Q: What is the target, and where does the binder sit?

A: It is uncharacterized protein 029R from Invertebrate iridescent virus 6, possibly a single domain of it. The binder, a nanobody, lies along a largely hydrophobic strand and the helices around it. Nothing here is measured: the structures and all effects on binding are computed predictions.

Q: Here are the sequences, each numbered sequentially rather than by an antibody scheme.

Target: MVERLGIAVEDRSPKLRKQAIRERFVLFKKNTERVEKYEYYAIRGQSIYINGRLSKLQSERYPKMIILLDIFCQPNPRNLFLRFKERIDGKSEWENNFTYAGNNIGCTKEMESDMIRIFNELDDEKRDV

Starting nanobody: QVQLVETGGGLVQPGGSLRLSCTASGFSTGDRFMHWVRQAPGKGLEWLSSIYAYVNITSYADSVKGRFTISRDNAKNTLYLQMNSLQPDDTAVYFCARGRSVNVGTGTAYWGQGTQVTVSS

The predicted pose of the binder on its target:
């Protein structure tokens, strides 16, 4: 059992190609001139497409965007943004400080660093199955 | 194994300029944020500047804005810090770092050993 999983993990030839198709998670601040209800946005997708999407969003919508996180996601049946929402839910110190609409995130500026820290902690908790 | 090596430090007179380099080995194309951080004698770490690898997005601490310029050369896998109008309080060990977050204290995976910059007459 373990040997078969280990063999699959140890395939060296396609590692770089596999990384190009891995899910990538990017969190950015829109940094618009008018205050928006949702100042932050989470973008997900295969790594090979993310840079083009970011460049287009910068040029067409958010010229002052600030990238906060860029993570190569480990395989997980629950995506990183879903796990973030679950971690926040029910914790009184966080619960009323974050709002969501689709991939949009609203929070106070004071919570921005905590948001970044929580995403990093969740990604660090990831283990292969 | 990922390693970062800083070079370009030295002794310079006030008002002078230096360019620091940070060369990386073992990095994948997925490495995203690069930073310059310094530590003056007896002080804590001070973040100076960051660059995001995939689009031209840079940021600077107020203390160095307008004097320092961060840049990179992807073909050489090298990060640069151009430092102009140096003053004695810029004396420090300068480190480069890489991570997945704009915040150096969170998600920073790799640090160099540093290069000394000394500004004195």
């Amino acid at each position: 059992m373990v040997e078969r999983l280990g063999i699959a993990v140890e395939d060296r030839s396609p590692k770089l190609r596999k990384q190009a198709i891995r899910e990538r998670f990017v969190l950015f601040k829109k940094n618009t001139e008018r205050v928006e209800k949702y100042e932050y946005y989470a973008i997900r997708g295969q790594s090979i497409y993310i840079n083009g999407r970011l460049s287009k969003l910068q040029s067409e919508r958010y010229p002052k965007m600030i990238i906060l996180l860029d993570i190569f996601c480990q395989p997980n049946p629950r995506n990183l943004f879903l796990r973030f929402k679950e971690r926040i839910d029910g914790k009184s110190e966080w619960e009323n400080n974050f709002t969501y609409a689709g991939n949009n995130i609203g929070c106070t500026k004071e919570m921005e660093s905590d948001m970044i820290r929580i995403f990093n902690e969740l990604d660090d908790e990831k283990r292969d199955v | 194994q990922v390693q970062l090596v800083e070079t370009g430090g030295g002794l310079v007179q006030p008002g002078g300029s230096l360019r620091l380099s940070c060369t990386a080995s073992g990095f994948s194309t997925g490495d995203r944020f690069m930073h310059w951080v310094r530590q003056a004698p007896g002080k804590g770490l001070e973040w100076l500047s960051s660059i995001y690898a995939y689009v031209n997005i840079t940021s600077y601490a107020d203390s160095v804005k307008g004097r320092f310029t961060i840049s990179r050369d992807n073909a050489k896998n090298t990060l640069y810090l151009q430092m102009n109008s140096l003053q004695p309080d810029d004396t420090a060990v300068y480190f480069c770092a890489r991570g997945r977050s704009v915040n150096v204290g969170t998600g920073t995976a790799y640090w160099g050993q540093g290069t000394q910059v000394t500004v004195s007459s």

How do they meet?

A: In CDR1, F33 rests on target I67, L68 and L69. In CDR2, Y52 hydrogen-bonds to target D70. In CDR3, R100 and V102 pair backbone to backbone with target D70 and L68, respectively. Each step mutates the best nanobody so far, the parent sequence, and is compared with it.

Q: What do Y52I and I57L do?

A: The predicted effect is negative. In the parent sequence, Y52 covers target L54 and I67 as well as bonding to D70, while I57 touches target M65 and I67. The variant cannot be placed reliably. Losing the tyrosine's ring and hydroxyl is a plausible cause, though the mutations are not separated.

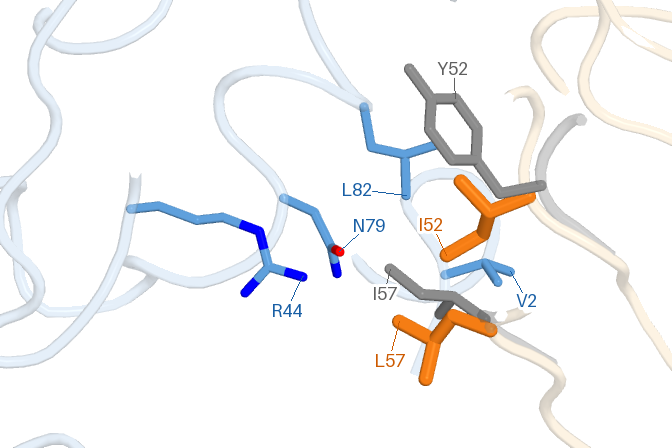
Y52I and I57L with target V2, R44, N79 and L82, the old binder overlaid on the new; old side chains are gray, new ones orange and target residues blue. The close-ups each come from a single predicted structure, whose polar contacts are dashed; only those that persist from model to model count as bonds in the text.

Q: And Y54K with S101Y?

A: That pair comes out behind in the prediction. Y54 originally leans on target N51, and S101 grazes target L68, L69, I116 and N120. Tyrosine may be too bulky at 101, but there is no dependable structure to confirm it.

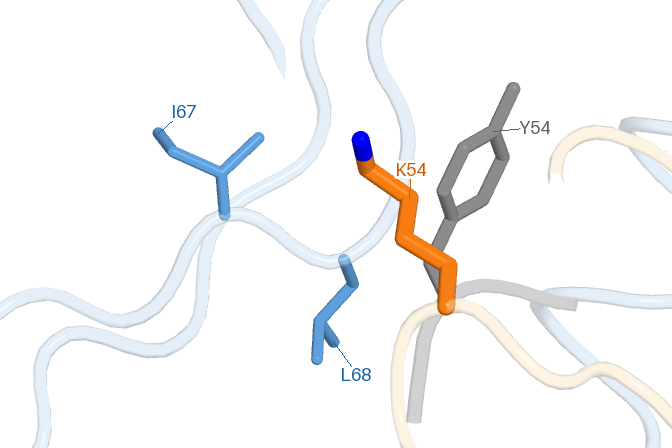
Y54K with target I67 and L68, the two binders overlaid.

Q: How about R100N and G107H?

A: The calculation disfavors them and leaves the binding geometry uncertain. R100 hydrogen-bonds to target N120 and forms salt bridges with target D123 and D124, whereas G107 only brushes target N120. Short, neutral asparagine cannot form those bridges, which probably contributes.

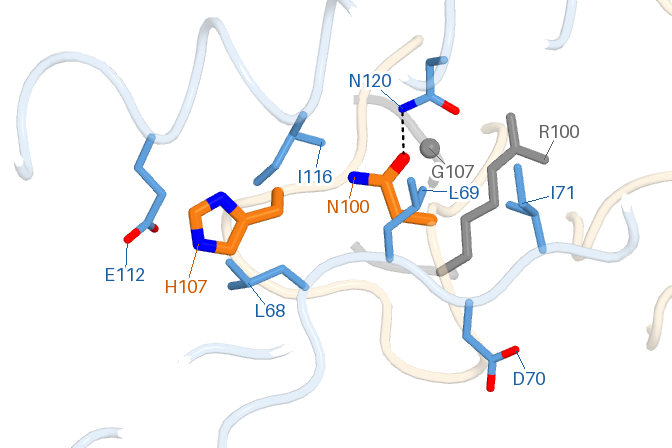
R100N and G107H with target L68 to I71, I116 and N120.

Q: What happens with F33Y and G107Q?

A: Their predicted effect is negative, with no trustworthy placement. A hydroxyl may be unwelcome where F33 meets the hydrophobic target stretch I67 to L69, although glutamine also adds bulk near target N120.

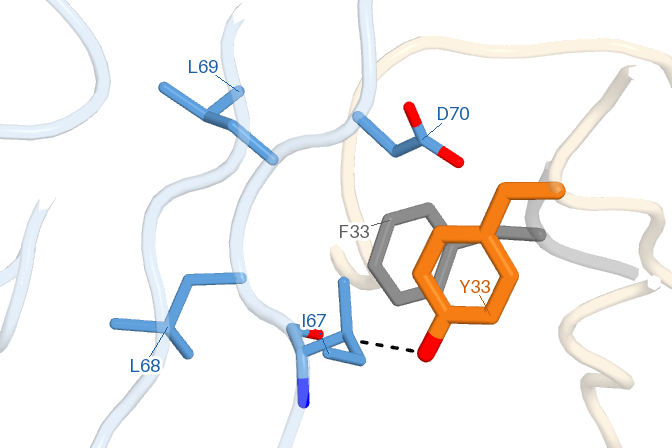
F33Y with target I67, L68, L69 and D70.

Q: What about S101T and T106V?

A: The prediction is essentially level, so the parent sequence stays. Threonine's extra methyl turns a glancing contact into packing on target L69 and I116, and V106 reaches target R117 as well as N120. Losses elsewhere may offset this: Y54 leaves target N51, and V55 leaves target S55.

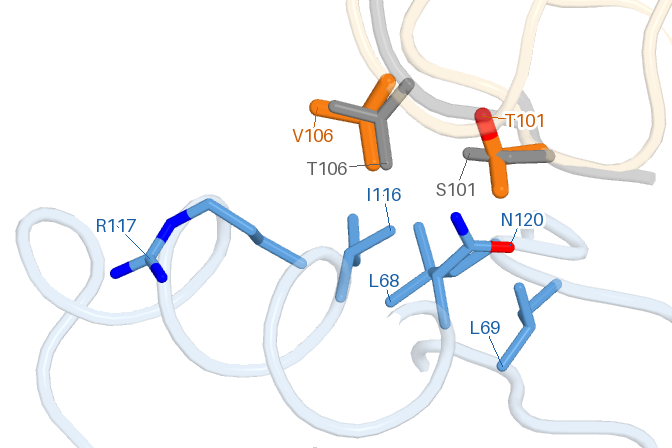
S101T and T106V with target L68, L69, I116, R117 and N120.

Q: And S101T paired with Y54P?

A: This combination is disfavored by the calculation. Proline removes the aromatic ring lying against target N51 and constrains CDR2. With the new arrangement unresolved, the contacts cannot explain the result.

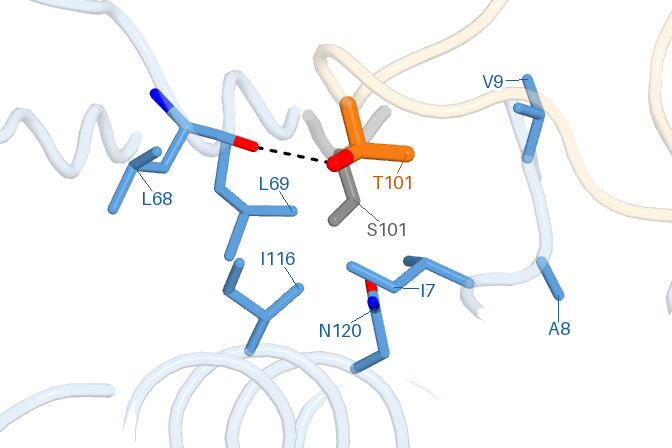
S101T with target I7 to V9, L68, L69, I116 and N120.

Q: What do I57Q and T106I give?

A: They come out far ahead in the prediction, and both enter the parent sequence. Where I57 touched target M65 and I67, Q57 lies against target I66 and I67 and hydrogen-bonds to the latter's backbone. I106 extends the threonine's contact with target N120 to I116 and R117. An amide suits an exposed strand backbone, and a larger hydrophobic group can cover more helix. Either may help, and the whole nanobody also shifts.

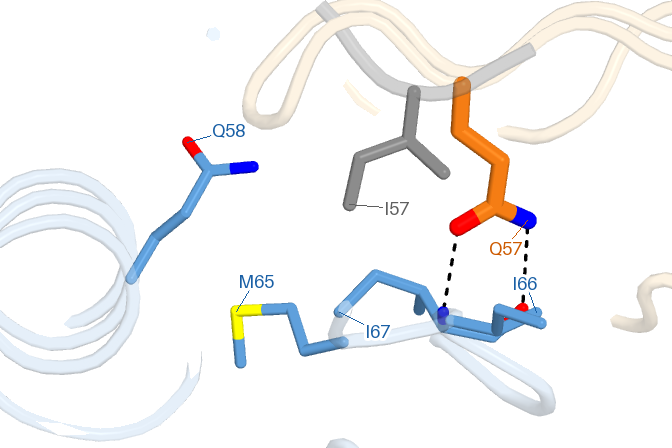
I57Q with target Q58, M65, I66 and I67.

Q: How do D31Y and A53I fare?

A: The predicted effect is positive, and both are kept. Neither new residue holds a stable target contact. D31 had a salt bridge with target R24 but sat near the like-charged target D70. With it gone, R32 forms a salt bridge to target D70, though it also approaches positive target R24. The benefit may therefore be indirect.

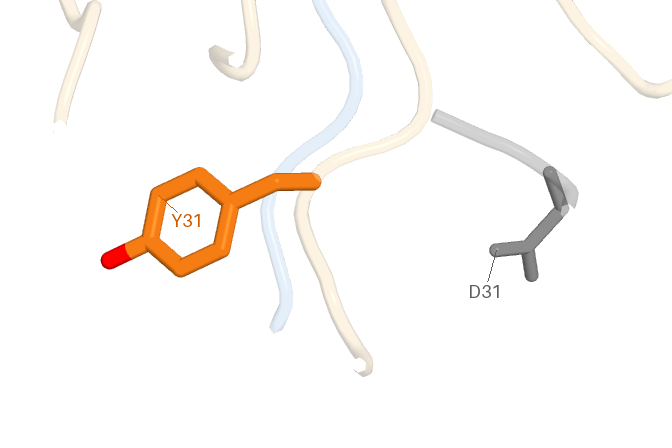
D31Y with the two binders overlaid and no target residues drawn.

Q: What about Q57F and R100S?

A: They fall behind in the prediction. F57 touches target Q58, M65 and I67 but cannot supply glutamine's hydrogen bond. S100 retains backbone pairing with target D70 while giving up the bonds to target N120, D123 and D124. Both positions lose polar interactions, a likely reason for the decline.

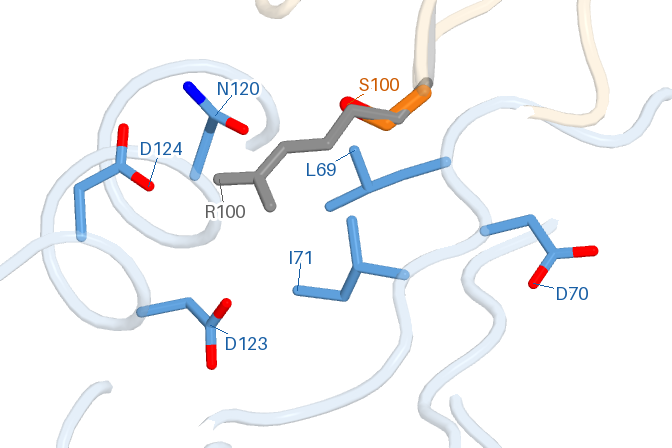
R100S with target L69, D70, I71, N120, D123 and D124.

Q: And R32V with Y54L?

A: The calculation disfavors the pair. V32 touches target D70 without arginine's salt bridge or its packing on target R24 and F72. L54 only skims target R24 and N51, where tyrosine rested. The smaller side chains seem to cover this patch poorly.

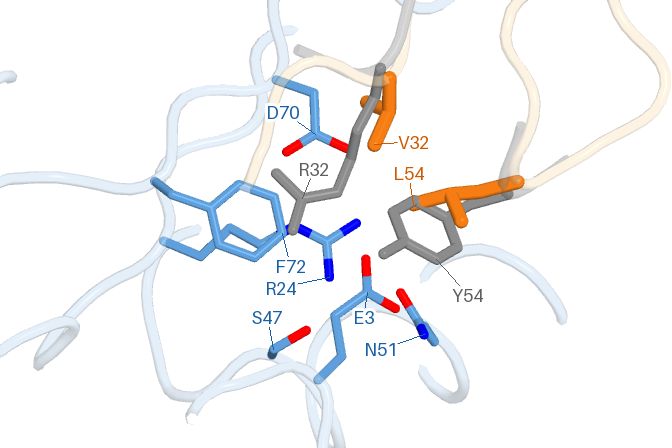
R32V and Y54L with target R24, N51, D70 and F72.

Q: What comes of Y31D and R32Y?

A: The predicted effect is about neutral, and neither is carried forward. D31 gains a hydrogen bond to target Q19 and contact with target F72. Y32 also touches target F72 but lacks arginine's salt bridge, so gains and losses may cancel.

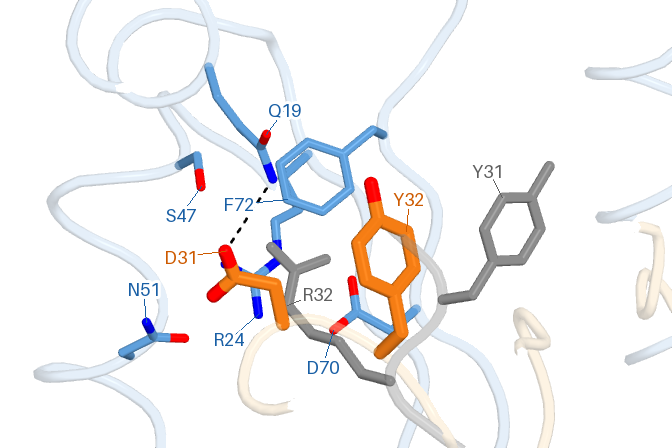
R32Y and Y31D with target Q19, R24, N51, D70 and F72.

Q: How about F33H and N56Q?

A: These come out far behind in the prediction, and no credible complex emerges. N56 only grazed target Q58, whereas F33 sat on target I67 to L69. Polar histidine is thus the likelier culprit, consistent with the F33Y step, although neither step isolates position 33.

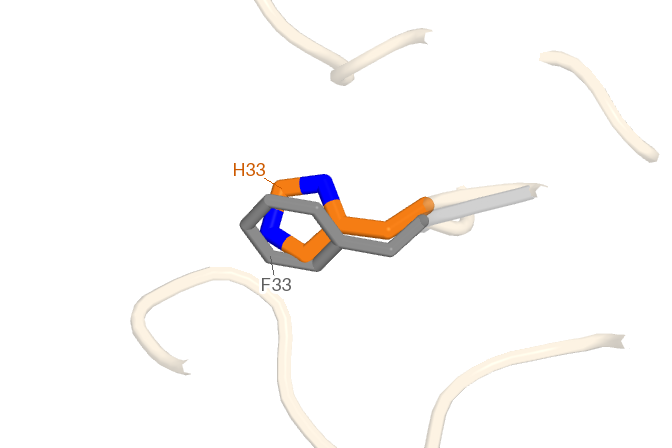
F33H with the two binders overlaid and no target residues drawn.

Q: What do G30V and I106M do?

A: Their predicted effect is negative. V30 adds packing on target Q19 and F72, but M106 keeps only target I116 and R117, losing N120. Y54 also leaves target R24 and N51, and S101 loses a hydrogen bond to the target L68 backbone. Branched isoleucine may fit the helix better than flexible methionine.

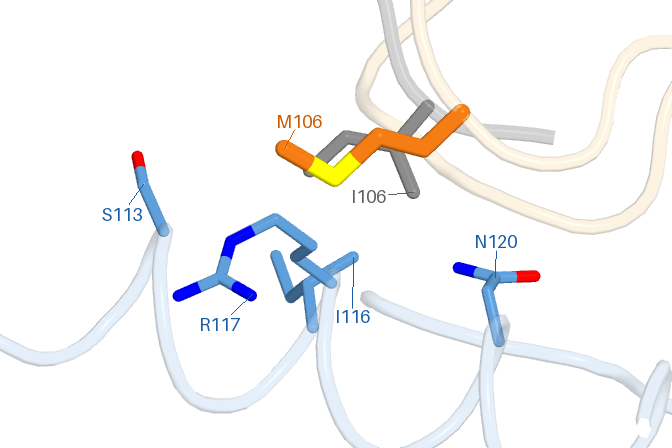
I106M with target S113, I116, R117 and N120.

Q: And G30N with S101T?

A: The calculation slightly favors them, and they join the parent sequence. Where glycine made little contact, N30 hydrogen-bonds to target Q19 and touches target F72. T101 trades serine's bond to the target L68 backbone for packing on target L69 and I116. R32 loses its salt bridge, perhaps limiting the gain.

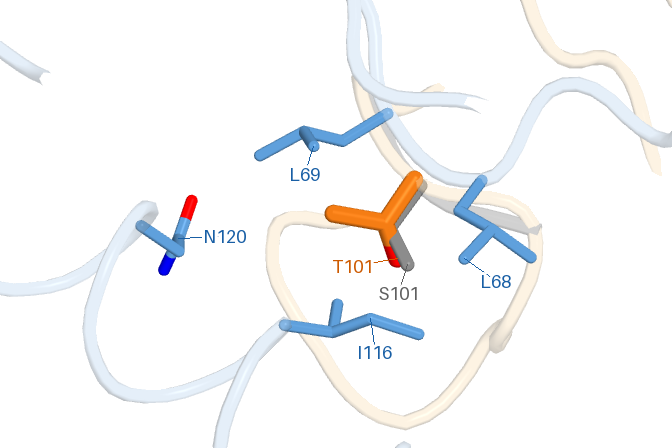
S101T with target L68, L69, I116 and N120.

Q: What happens with Y31D and Y54P?

A: This variant comes out behind in the prediction. D31 picks up target F72 while N30 loses it, and P54 preserves the contact with target N51. R100 loses its bond to the target N120 backbone. These mixed changes give no clear explanation.

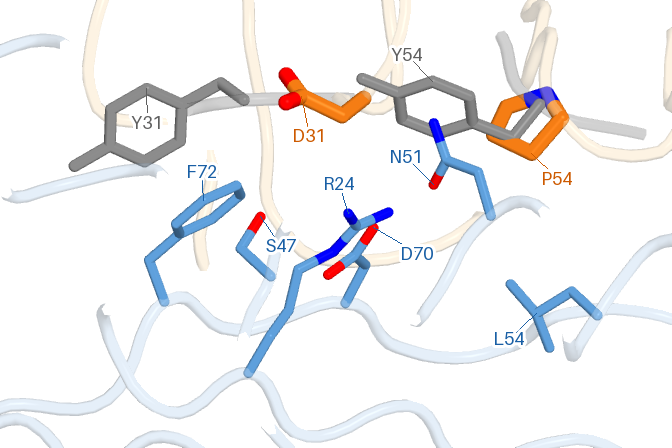
Y54P and Y31D with target R24, N51, L54, D70 and F72.

Q: What about R32Y with Y54P?

A: The predicted effect is positive, and both are adopted. Y32 keeps contact with target F72 while removing a positive charge near target R24, and P54 still touches target N51. Y31 now settles on target R24 and F72, and N30 leaves target F72 and makes a backbone hydrogen bond to target N51. Charge relief and aromatic packing may work together. Neither mutation came out ahead with its earlier partners, so context appears to matter.

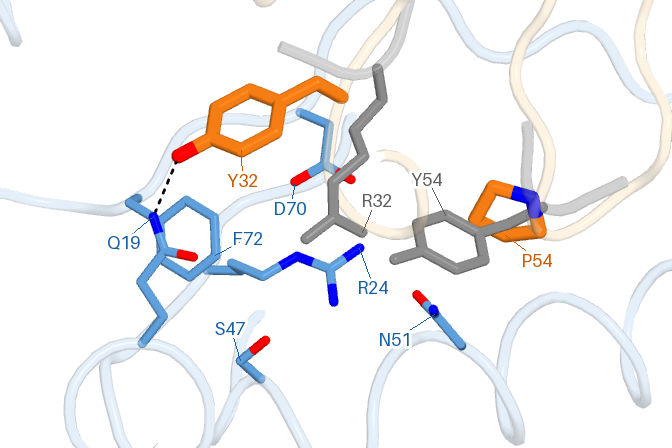
R32Y and Y54P with target Q19, R24, N51, D70 and F72.

Q: And Y31M with V102L?

A: The calculation finds little difference, leaving the parent sequence unchanged. M31 covers target R24 and F72 as tyrosine did, and L102 keeps valine's backbone bond and packing with target L68.

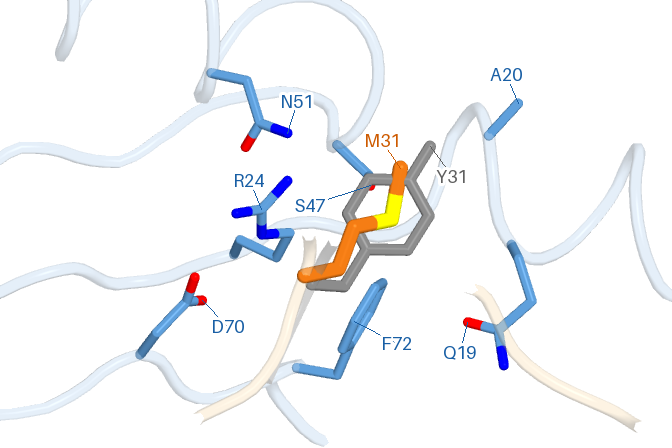
Y31M with target Q19, A20, R24, D70 and F72.

Q: Which design ranks best overall?

A: The one carrying G30N, D31Y, R32Y, A53I, Y54P, I57Q, S101T and T106I. It comes out far ahead of the start in the prediction, with a confidently modelled interface.

Its sequence: QVQLVETGGGLVQPGGSLRLSCTASGFSTNYYFMHWVRQAPGKGLEWLSSIYIPVNQTSYADSVKGRFTISRDNAKNTLYLQMNSLQPDDTAVYFCARGRTVNVGIGTAYWGQGTQVTVSS

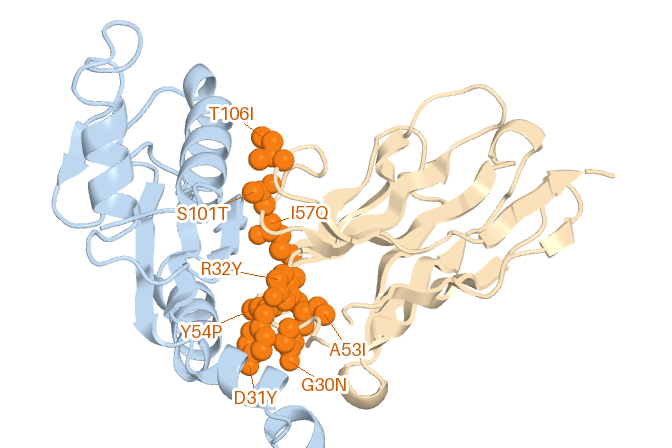
The whole final complex, with the target pale blue, the binder pale orange and side chains that differ from the start as orange spheres.

Q: So what does this target want from a binder?

A: The predictions favor a grip on the target strand from I66 to D70: phenylalanine at binder position 33, tyrosine at 52, glutamine at 57 to bond with the backbone, and backbone pairing from 100 and 102, with valine or leucine at the latter. Along the target helix from I116 to D124, they favor arginine at 100 for the acidic residues, isoleucine at 106 and a small residue such as threonine at 101. Near target R24 and F72, they favor uncharged packing groups, with tyrosine or methionine at 31 and tyrosine at 32, accompanied by proline at 54.

They argue against more polar rings at 33, short neutral residues at 100, and giving up the hydrogen-bonding side chains at 52 and 57. Because the mutations come in pairs, each of these single-position preferences remains an inference.